Interviewer: The target is a DUF4369 domain-containing protein from Chryseobacterium.

Target sequence: MKKIILIFFLLMLTLGYAQKLPIFALRSEVGSYTQFGLRGLNKNHLYVILGASDPSPGSPSQYLMYIFTEKGDVSAYYKDGPLSSKIVELSQEDKKRLFNIIQSKKFKKFLKYNQADFELKDKNKNYPVLLDTTYSLTVIQNNKQNSYSYLSKKYLKSDHPRINKRMLKKYVTILDMFGEVKTNKSIEFP

Starting minibinder: SVMNASLDEVEALLKRKLAENEGGDPIISMKVRQMLEVTDNYKRAGSSPEQLAALKAFVEDVLAQ

Here is the predicted structure of the unmutated complex.
């Protein structure tokens, strides 16, 4: 009886890890990522890189990278500017939440957009330009990528005509999904 | 040196950096795009000496990344 319960429990655990890594149709070539210390990519891994940076001179960029394997594991690394990357410990609950994010319909639908979809066609050049903190999302798989950069969610309340609130809301929704994962190091997303 | 550059030269340097960073760090690309917009605005509407110096410091920093 105890052996049967243990076998059933082990089977339930393996079923949790048997889910396939999603395959995305990513569109752009991958360039140099020296700021995060990537020297090579494993084509079988999915990389999700979250970034934040203040444009002020000398301000370091901060990065949080998740590496998802086809075996159903995920690891996390944090980089604060030029400092060496640090391992971020993930609980099994965190790993499950991260896999749920990349498997979600919202995440898959968002990857159909490009950076150009954030641009508005309003060309009123008298409007103030925005030079402020940006938040990035980069997804890499099979040596292809999609990458995005935009402003914080504080701009959802702005009347500024150069802000694409529709795309900002979609973007913030995706970033907030990752922001709900508790880690030893995190990038604070609005 | 970026501090001695004209706005047209700043614009050319930023466009080169943007092309060099294609497929790279999206944070760097976004900084360059924001600075290109500021540069274009200063060309059309003018700027103070303090504004120019600040822009050029931002540009010099991003070009080194």
């Amino acid at each position: 009886m105890k052996k049967i319960i243990l076998i059933f429990f082990l089977l339930m655990l393996t079923l949790g890890y048997a889910q396939k890594l999603p395959i995305f149709a990513l569109r752009s070539e991958v360039g140099s990522y020296t700021q995060f210390g990537l020297r090579g990519l494993n084509k079988n891994h999915l990389y999700v890189i979250l970034g934040a940076s203040d444009p002020s001179p000398g301000s370091p960029s901060q990065y949080l990278m998740y590496i998802f394997t086809e075996k159903g594991d995920v690891s996390a690394y944090y980089k604060d500017g030029p400092l060496s990357s640090k391992i971020v410990e993930l609980s099994q609950e965190d790993k499950k939440r991260l896999f749920n994010i990349i498997q979600s319909k919202k995440f898959k639908k968002f990857l159909k957009y490009n950076q150009a979809d954030f641009e508005l066609k309003d060309k009123n050049k008298n409007y103030p330009v925005l030079l402020d903190t940006t938040y990035s999302l980069t997804v890499i798989q099979n040596n292809k990528q999609n990458s995005y950069s935009y402003l914080s969610k504080k701009y959802l309340k702005s009347d500024h005509p150069r802000i694409n609130k529709r795309m900002l809301k979609k973007y913030v929704t995706i970033l907030d999904m990752f922001g709900e994962v508790k880690t030893n190091k995190s990038i604070e997303f609005p | 040196s970026v501090m001695n550059a004209s706005l047209d030269e700043v614009e050319a340097l930023l466009k080169r950096k943007l092309a060099e960073n294609e497929g790279g760090d999206p944070i760097i690309s976004m900084k360059v795009r924001q600075m290109l917009e500021v540069t274009d605005n200063y060309k059309r509407a003018g700027s103070s000496p303090e504004q120019l110096a600040a822009l050029k410091a931002f540009v010099e920093d991003v070009l080194a990344q």

Designer: All structures and effects here come from computer prediction, and none has been confirmed by experiment.

Interviewer: What happens with Arg33→Lys in the binder?

Designer: Arg33, in the second helix, only grazes the target's Gln115. The calculation is indifferent to the substitution, so the parent sequence stays. Lysine keeps both the positive charge and the faint contact, which probably leaves the target little to distinguish.

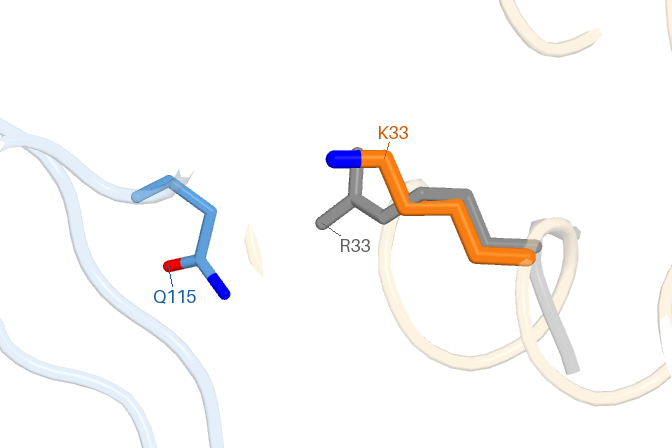
Arg33→Lys is shown beside the target's Gln115, with the old side chain gray, the new one orange and target residues blue, as in all the close-ups. In every panel, a dashed line is a polar contact in that particular model; some don't hold up in repeat predictions, and the text doesn't count them.

Interviewer: And Met30→Arg, on the same helix?

Designer: Met30 lies against the target's strand residues Thr134, Ser149 and Tyr150. This mutant is favored by the calculation and becomes the parent sequence. Arginine keeps those partners, plausibly because its long stem can pack much as methionine does while its tip suits polar surroundings. Elsewhere, the binder's Pro26 gains the target's Tyr148, and the binder's Gln34 meets the target's Val129 and hydrogen-bonds to the Leu130 backbone, although the binder's Ile27 leaves the target's Tyr63. The benefit may come from the whole helix settling differently.

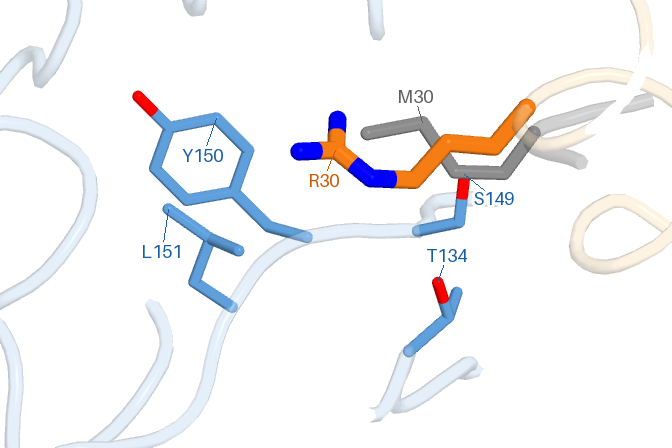
Met30→Arg is shown with the target's Thr134, Ser149, Tyr150 and Leu151.

Interviewer: How does Met35→Gln fare?

Designer: In the current parent sequence, Met35 of the second helix has no lasting contact with the target. The mutant comes out about level and is not kept. Glutamine just brushes the target's Leu131, apparently too lightly for the change in polarity to matter.

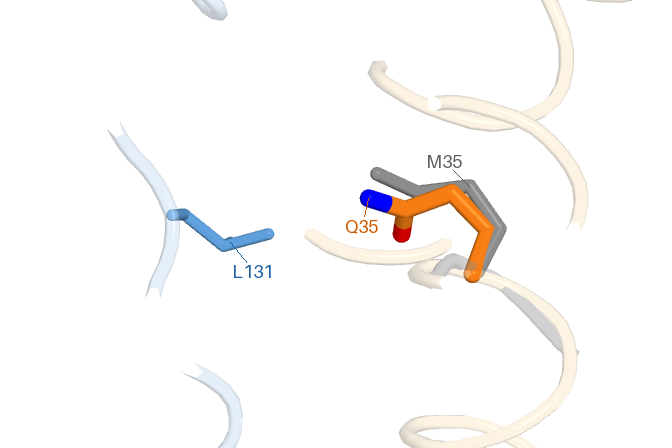
Met35→Gln is shown near the target's Leu131.

Interviewer: What about Arg30→Ile?

Designer: Arg30 rests on the target's Thr134, Ser149 and Tyr150. The calculation strongly disfavors isoleucine, and no reliable binding arrangement emerges. Methionine and arginine are both long and flexible, whereas isoleucine is shorter and branches next to the backbone. I infer that reach and shape matter more here than being hydrophobic.

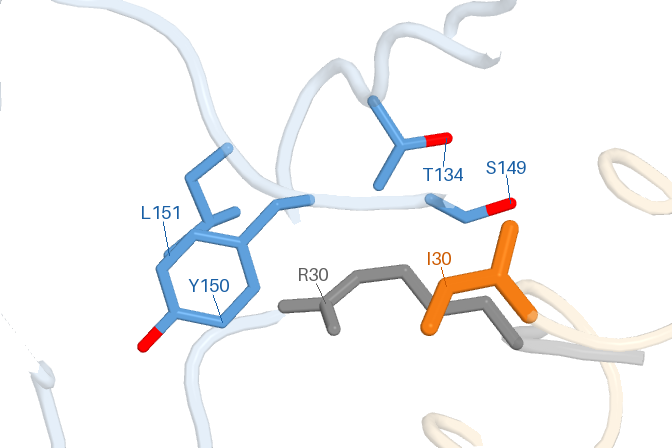
Arg30→Ile is shown with the target's Thr134, Ser149, Tyr150 and Leu151.

Interviewer: Pro26→Trp puts a large aromatic ring near the start of that helix. What follows?

Designer: Pro26 sits against the target's Ser136, Ser147 and Tyr148, and its backbone hydrogen-bonds to Ser149. Tryptophan is heavily disfavored, leaving the binder's placement uncertain. Such a bulky side chain probably cannot fit where the helix comes so close to the target's strands.

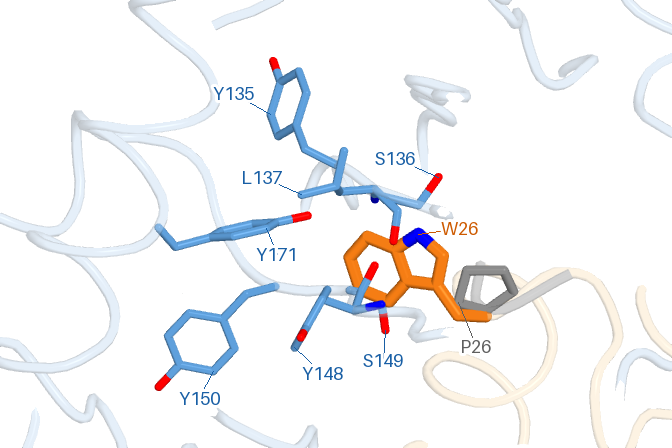
Pro26→Trp is overlaid on the parent's pose, with target residues including Ser136, Tyr148 and Ser149.

Interviewer: What does Glu37→Tyr do?

Designer: Glu37, farther along the second helix, contacts the target's Val129 and forms a salt bridge with its Arg162. The mutant is disfavored by the calculation, so glutamate stays. Tyrosine only skims those two loop residues. Losing the charge pair, with little packing in return, is the likely cost.

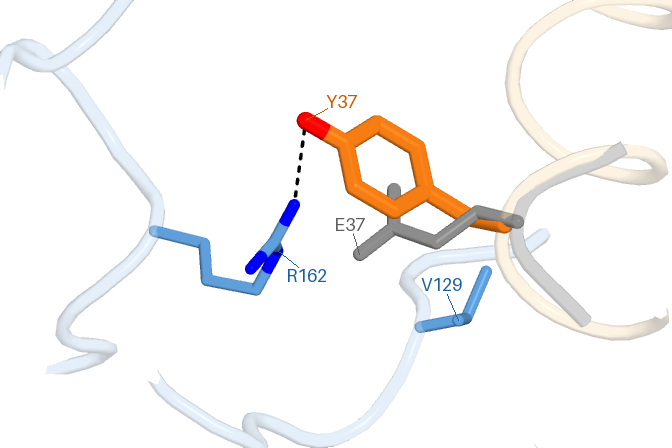
Glu37→Tyr is shown with the target's Val129 and Arg162.

Interviewer: And tyrosine in another place, Arg44→Tyr?

Designer: Arg44, late in the second helix, holds no consistent target contact in this parent sequence. The substitution is sharply disfavored, and the complex cannot be modelled with confidence. The contacts do not explain this result.

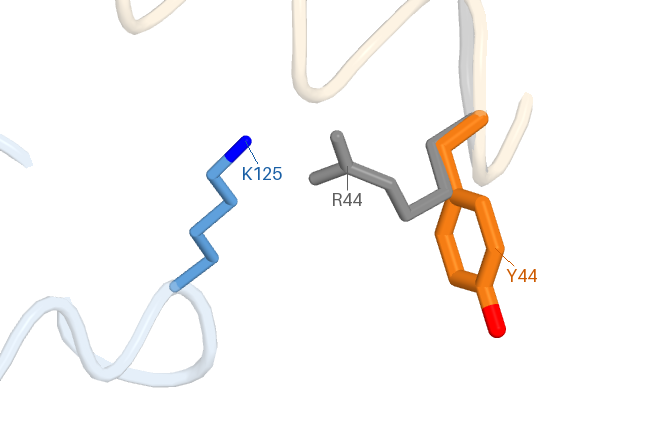
Arg44→Tyr is overlaid on the parent's pose near the target's Lys125.

Interviewer: How does the calculation treat Pro26→Thr?

Designer: This again replaces the proline lying on the target's Ser136, Ser147 and Tyr148. Threonine is strongly disfavored, with no dependable pose. It is close to proline in size, so bulk cannot be the whole story at this position. The ring may supply both a snug surface and a constrained backbone that presents the hydrogen bond to the target's Ser149.

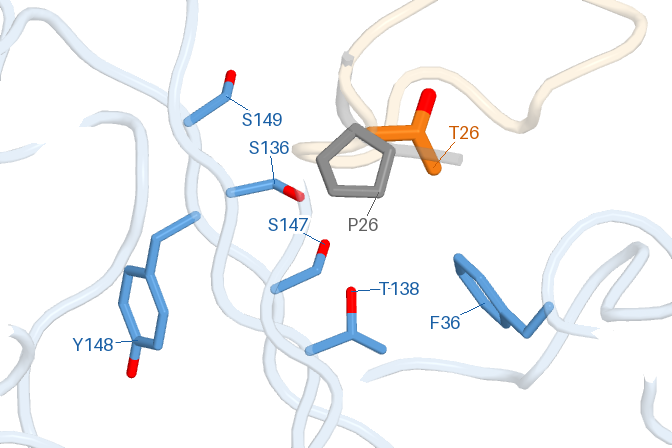
Pro26→Thr is overlaid on the parent's pose, with target residues including Ser136, Ser147, Tyr148 and Ser149.

Interviewer: What comes of Asp40→Glu?

Designer: Asp40, in the second helix, makes marginal contact with the target's Lys125. The mutant is neither favored nor disfavored, and the parent sequence stands. Glutamate carries the same charge a little farther out but still only grazes the lysine. The binder's Pro26 also loses the target's Tyr148, without evident cost.

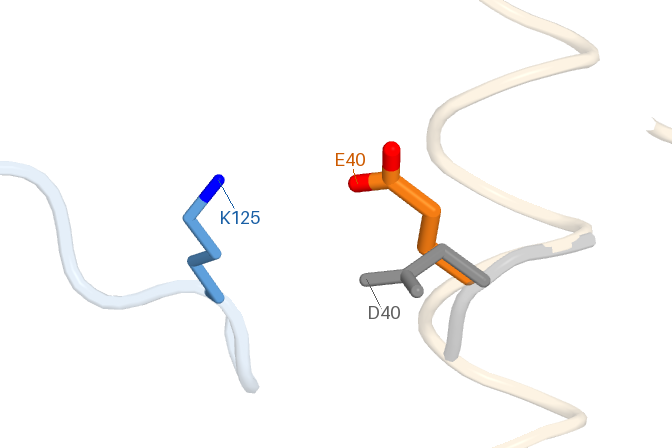
Asp40→Glu is shown near the target's Lys125.

Interviewer: Ile27→Met exchanges one hydrophobic residue for another. With what result?

Designer: Ile27, early in the second helix, nestles against the target's Gly51, Ala52, Ser53, Thr134 and Ser136. The calculation disfavors methionine by a wide margin and finds no convincing placement for the binder. These small strand residues probably form a shallow seat that suits a compact, branched side chain better than a long, mobile one.

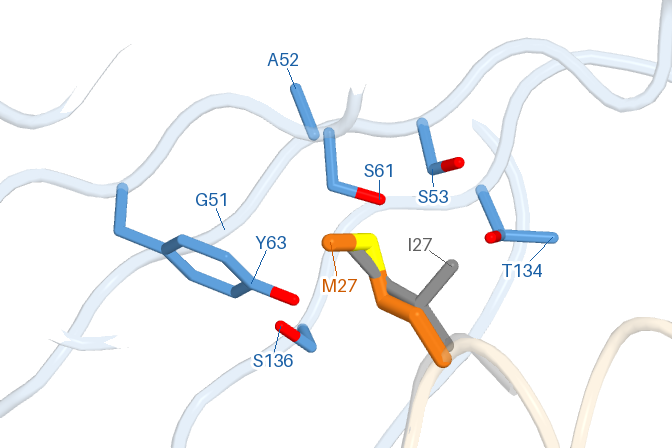
Ile27→Met is shown with target residues including Gly51, Ala52, Ser53, Thr134 and Ser136.

Interviewer: What about Val38→Phe?

Designer: Val38, in the second helix, touches the target's Val129. Phenylalanine is favored by the calculation, and this mutant, which retains Arg30, is the new parent sequence. The ring keeps Val129 and extends to the target's Leu131, where the binder's Phe58 also rests. It likely covers more of this hydrophobic loop, shielding it from water.

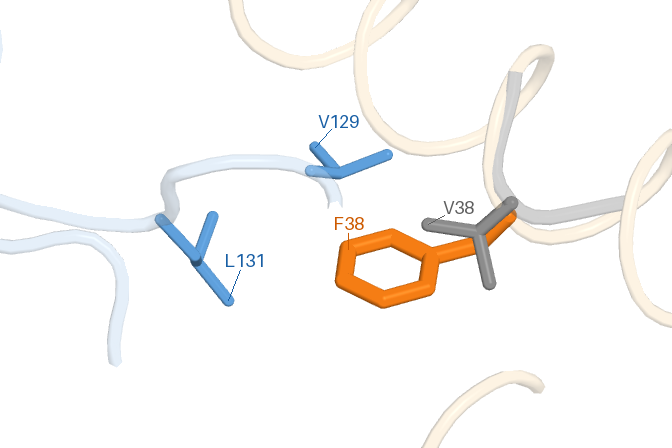
Val38→Phe is shown with the target's Val129 and Leu131.

Interviewer: Does Ala54→Val, in the third helix, change anything?

Designer: Ala54 has no regular partner on the target. The calculation shows no real preference, so alanine remains. Valine finds no partner either, which suggests that its extra hydrophobic surface goes unused at the interface.

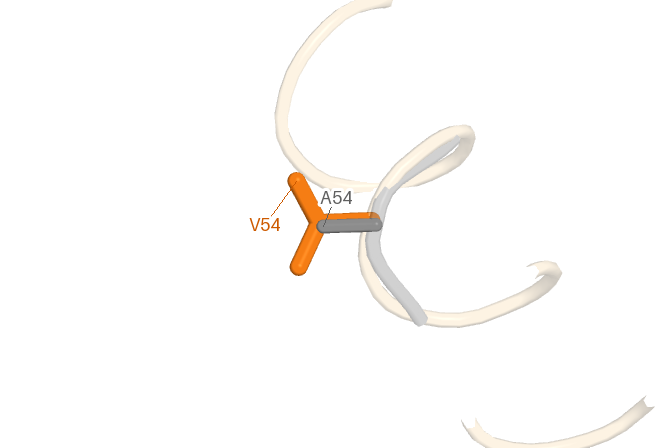
Ala54→Val is shown with no target residue close enough to draw.

Interviewer: And Asn41→His?

Designer: Asn41, in the second helix, lightly brushes the target's Val129. The outcome is essentially unchanged, and the substitution is not carried forward. Histidine brushes the target's Lys125 instead, seemingly trading one negligible contact for another at the edge of the site.

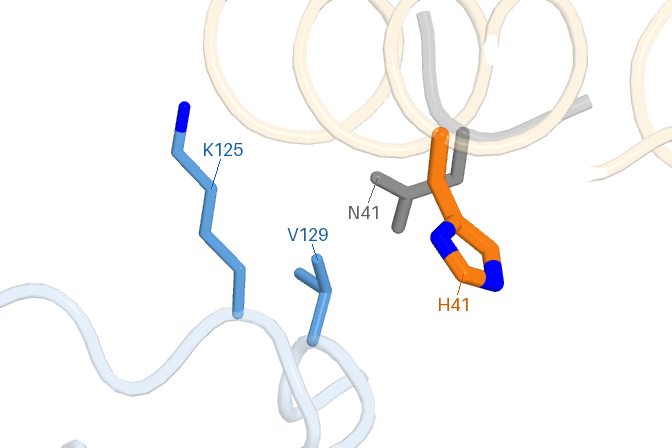
Asn41→His is shown with the target's Lys125 and Val129.

Interviewer: Glu37→Arg reverses a charge. How does that turn out?

Designer: Glu37 still lies on the target's Val129 and pairs with its Arg162. Arginine is strongly disfavored by the calculation, and no trustworthy complex results. Tyrosine merely removed the negative charge, while this substitution would also set a positive one beside Arg162. Both results fit a need for an acidic side chain.

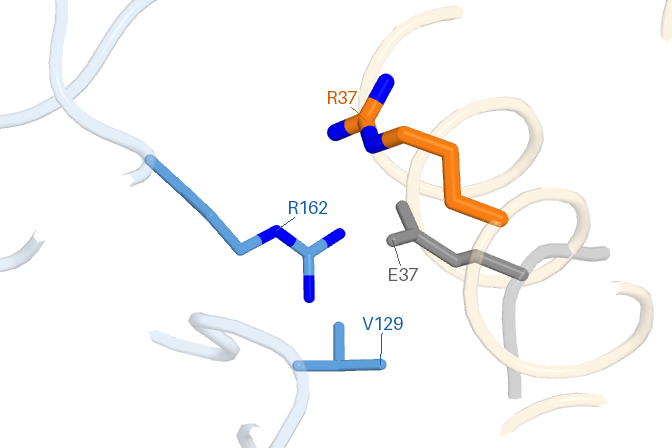
Glu37→Arg is shown with the target's Val129 and Arg162.

Interviewer: What happens with Pro26→Gly?

Designer: Pro26 has its ring against the target's Ser136, Ser147 and Tyr148, and its backbone bonded to Ser149. The calculation heavily disfavors glycine, and the pose becomes unreliable. Glycine offers no side chain for packing and loosens the backbone. With large, medium and minimal replacements all disfavored, proline's particular shape and rigidity look like the common explanation.

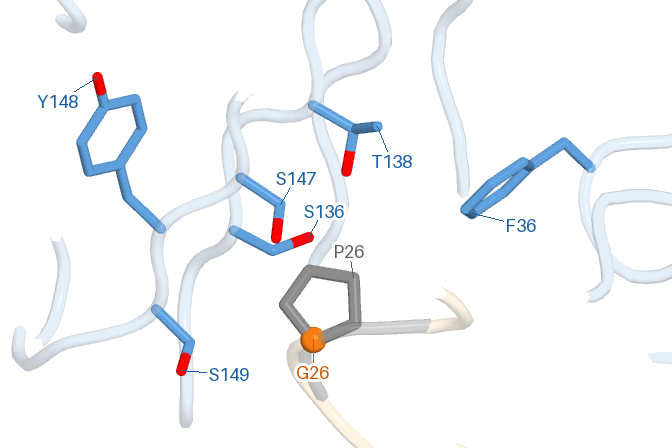
Pro26→Gly is overlaid on the parent's pose, with target residues including Ser136, Ser147, Tyr148 and Ser149.

Interviewer: And its neighbor, Asp25→Val?

Designer: Asp25, in the loop leading into the second helix, contacts the target's Gln35, Phe36 and Tyr63 and hydrogen-bonds to that tyrosine. This mutant is sharply disfavored, with no well-defined binding mode. Valine's side chain cannot accept the hydrogen bond, which may be the reason. Aspartate also often stabilizes the start of a helix, so local structure could suffer too.

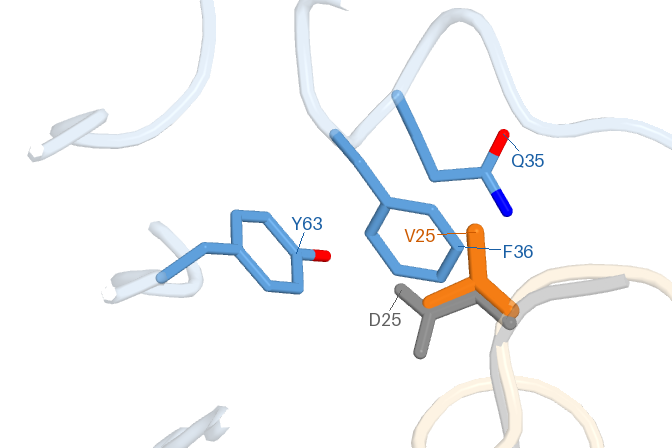
Asp25→Val is overlaid on the parent's pose with the target's Gln35, Phe36 and Tyr63.

Interviewer: What is the effect of Phe38→Ala?

Designer: Phe38 spans the target's Val129 and Leu131. Alanine is strongly disfavored by the calculation, so phenylalanine stays. The small side chain still touches Val129 but no longer reaches Leu131. Contacts also disappear farther away: the binder's Asp25, Pro26 and Ile27 lose the target's Phe36, Tyr148 and Thr134, respectively. Together with the earlier gain over valine, this suggests that a large side chain here covers the loop and helps seat the whole helix.

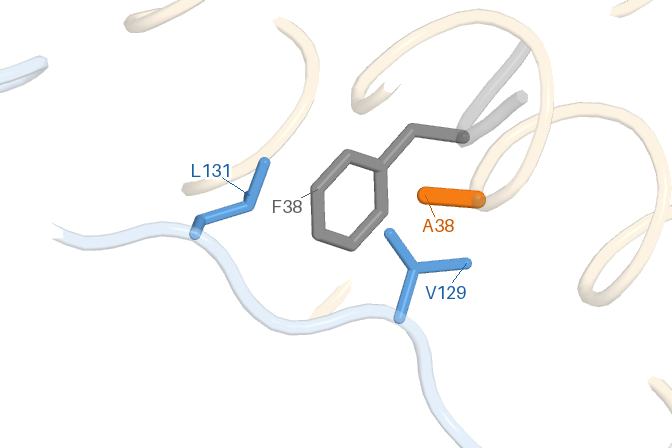
Phe38→Ala is shown with the target's Val129 and Leu131.

Interviewer: Which design is best overall?

Designer: It is the one carrying Met30→Arg + Val38→Phe. The calculation strongly favors it over the starting design, and its interface is predicted with confidence.

Final sequence: SVMNASLDEVEALLKRKLAENEGGDPIISRKVRQMLEFTDNYKRAGSSPEQLAALKAFVEDVLAQ

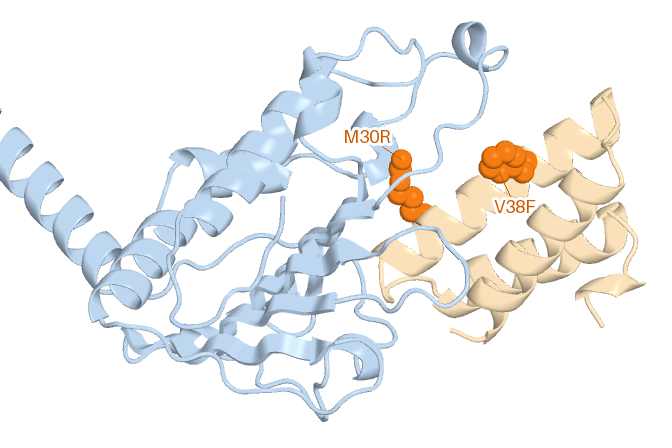
The final complex is shown with the target pale blue, the binder pale orange and the side chains that differ from the start as orange spheres.

Interviewer: So what does this target want from a binder?

Designer: The predictions favor a close fit where the binder's second helix begins: Asp25 to hydrogen-bond with the target's Tyr63, a rigid Pro26 against its strands, and a compact, branched Ile27 over the small residues around Ala52. Position 30 appears to need a long, flexible side chain, with arginine preferred to methionine. Farther along, they favor acidic Glu37 opposite the target's Arg162 and a large hydrophobic residue, phenylalanine, at position 38 over the target's Val129 and Leu131.

The binder's Gly23, Lys31 and Gln34 add modelled hydrogen bonds, while its Phe58 and Asp61 meet the target's loop around Pro57, though none of these is varied here. The substitutions tried at binder positions 33, 35, 40, 41 and 54 make little difference.

The predictions argue against replacing Asp25, Pro26 or Ile27, putting a short, branched residue at 30, removing or reversing the charge at 37, and shrinking 38. They also favor keeping Arg44 over tyrosine, a reminder that a residue without a stable target contact is not always free to change.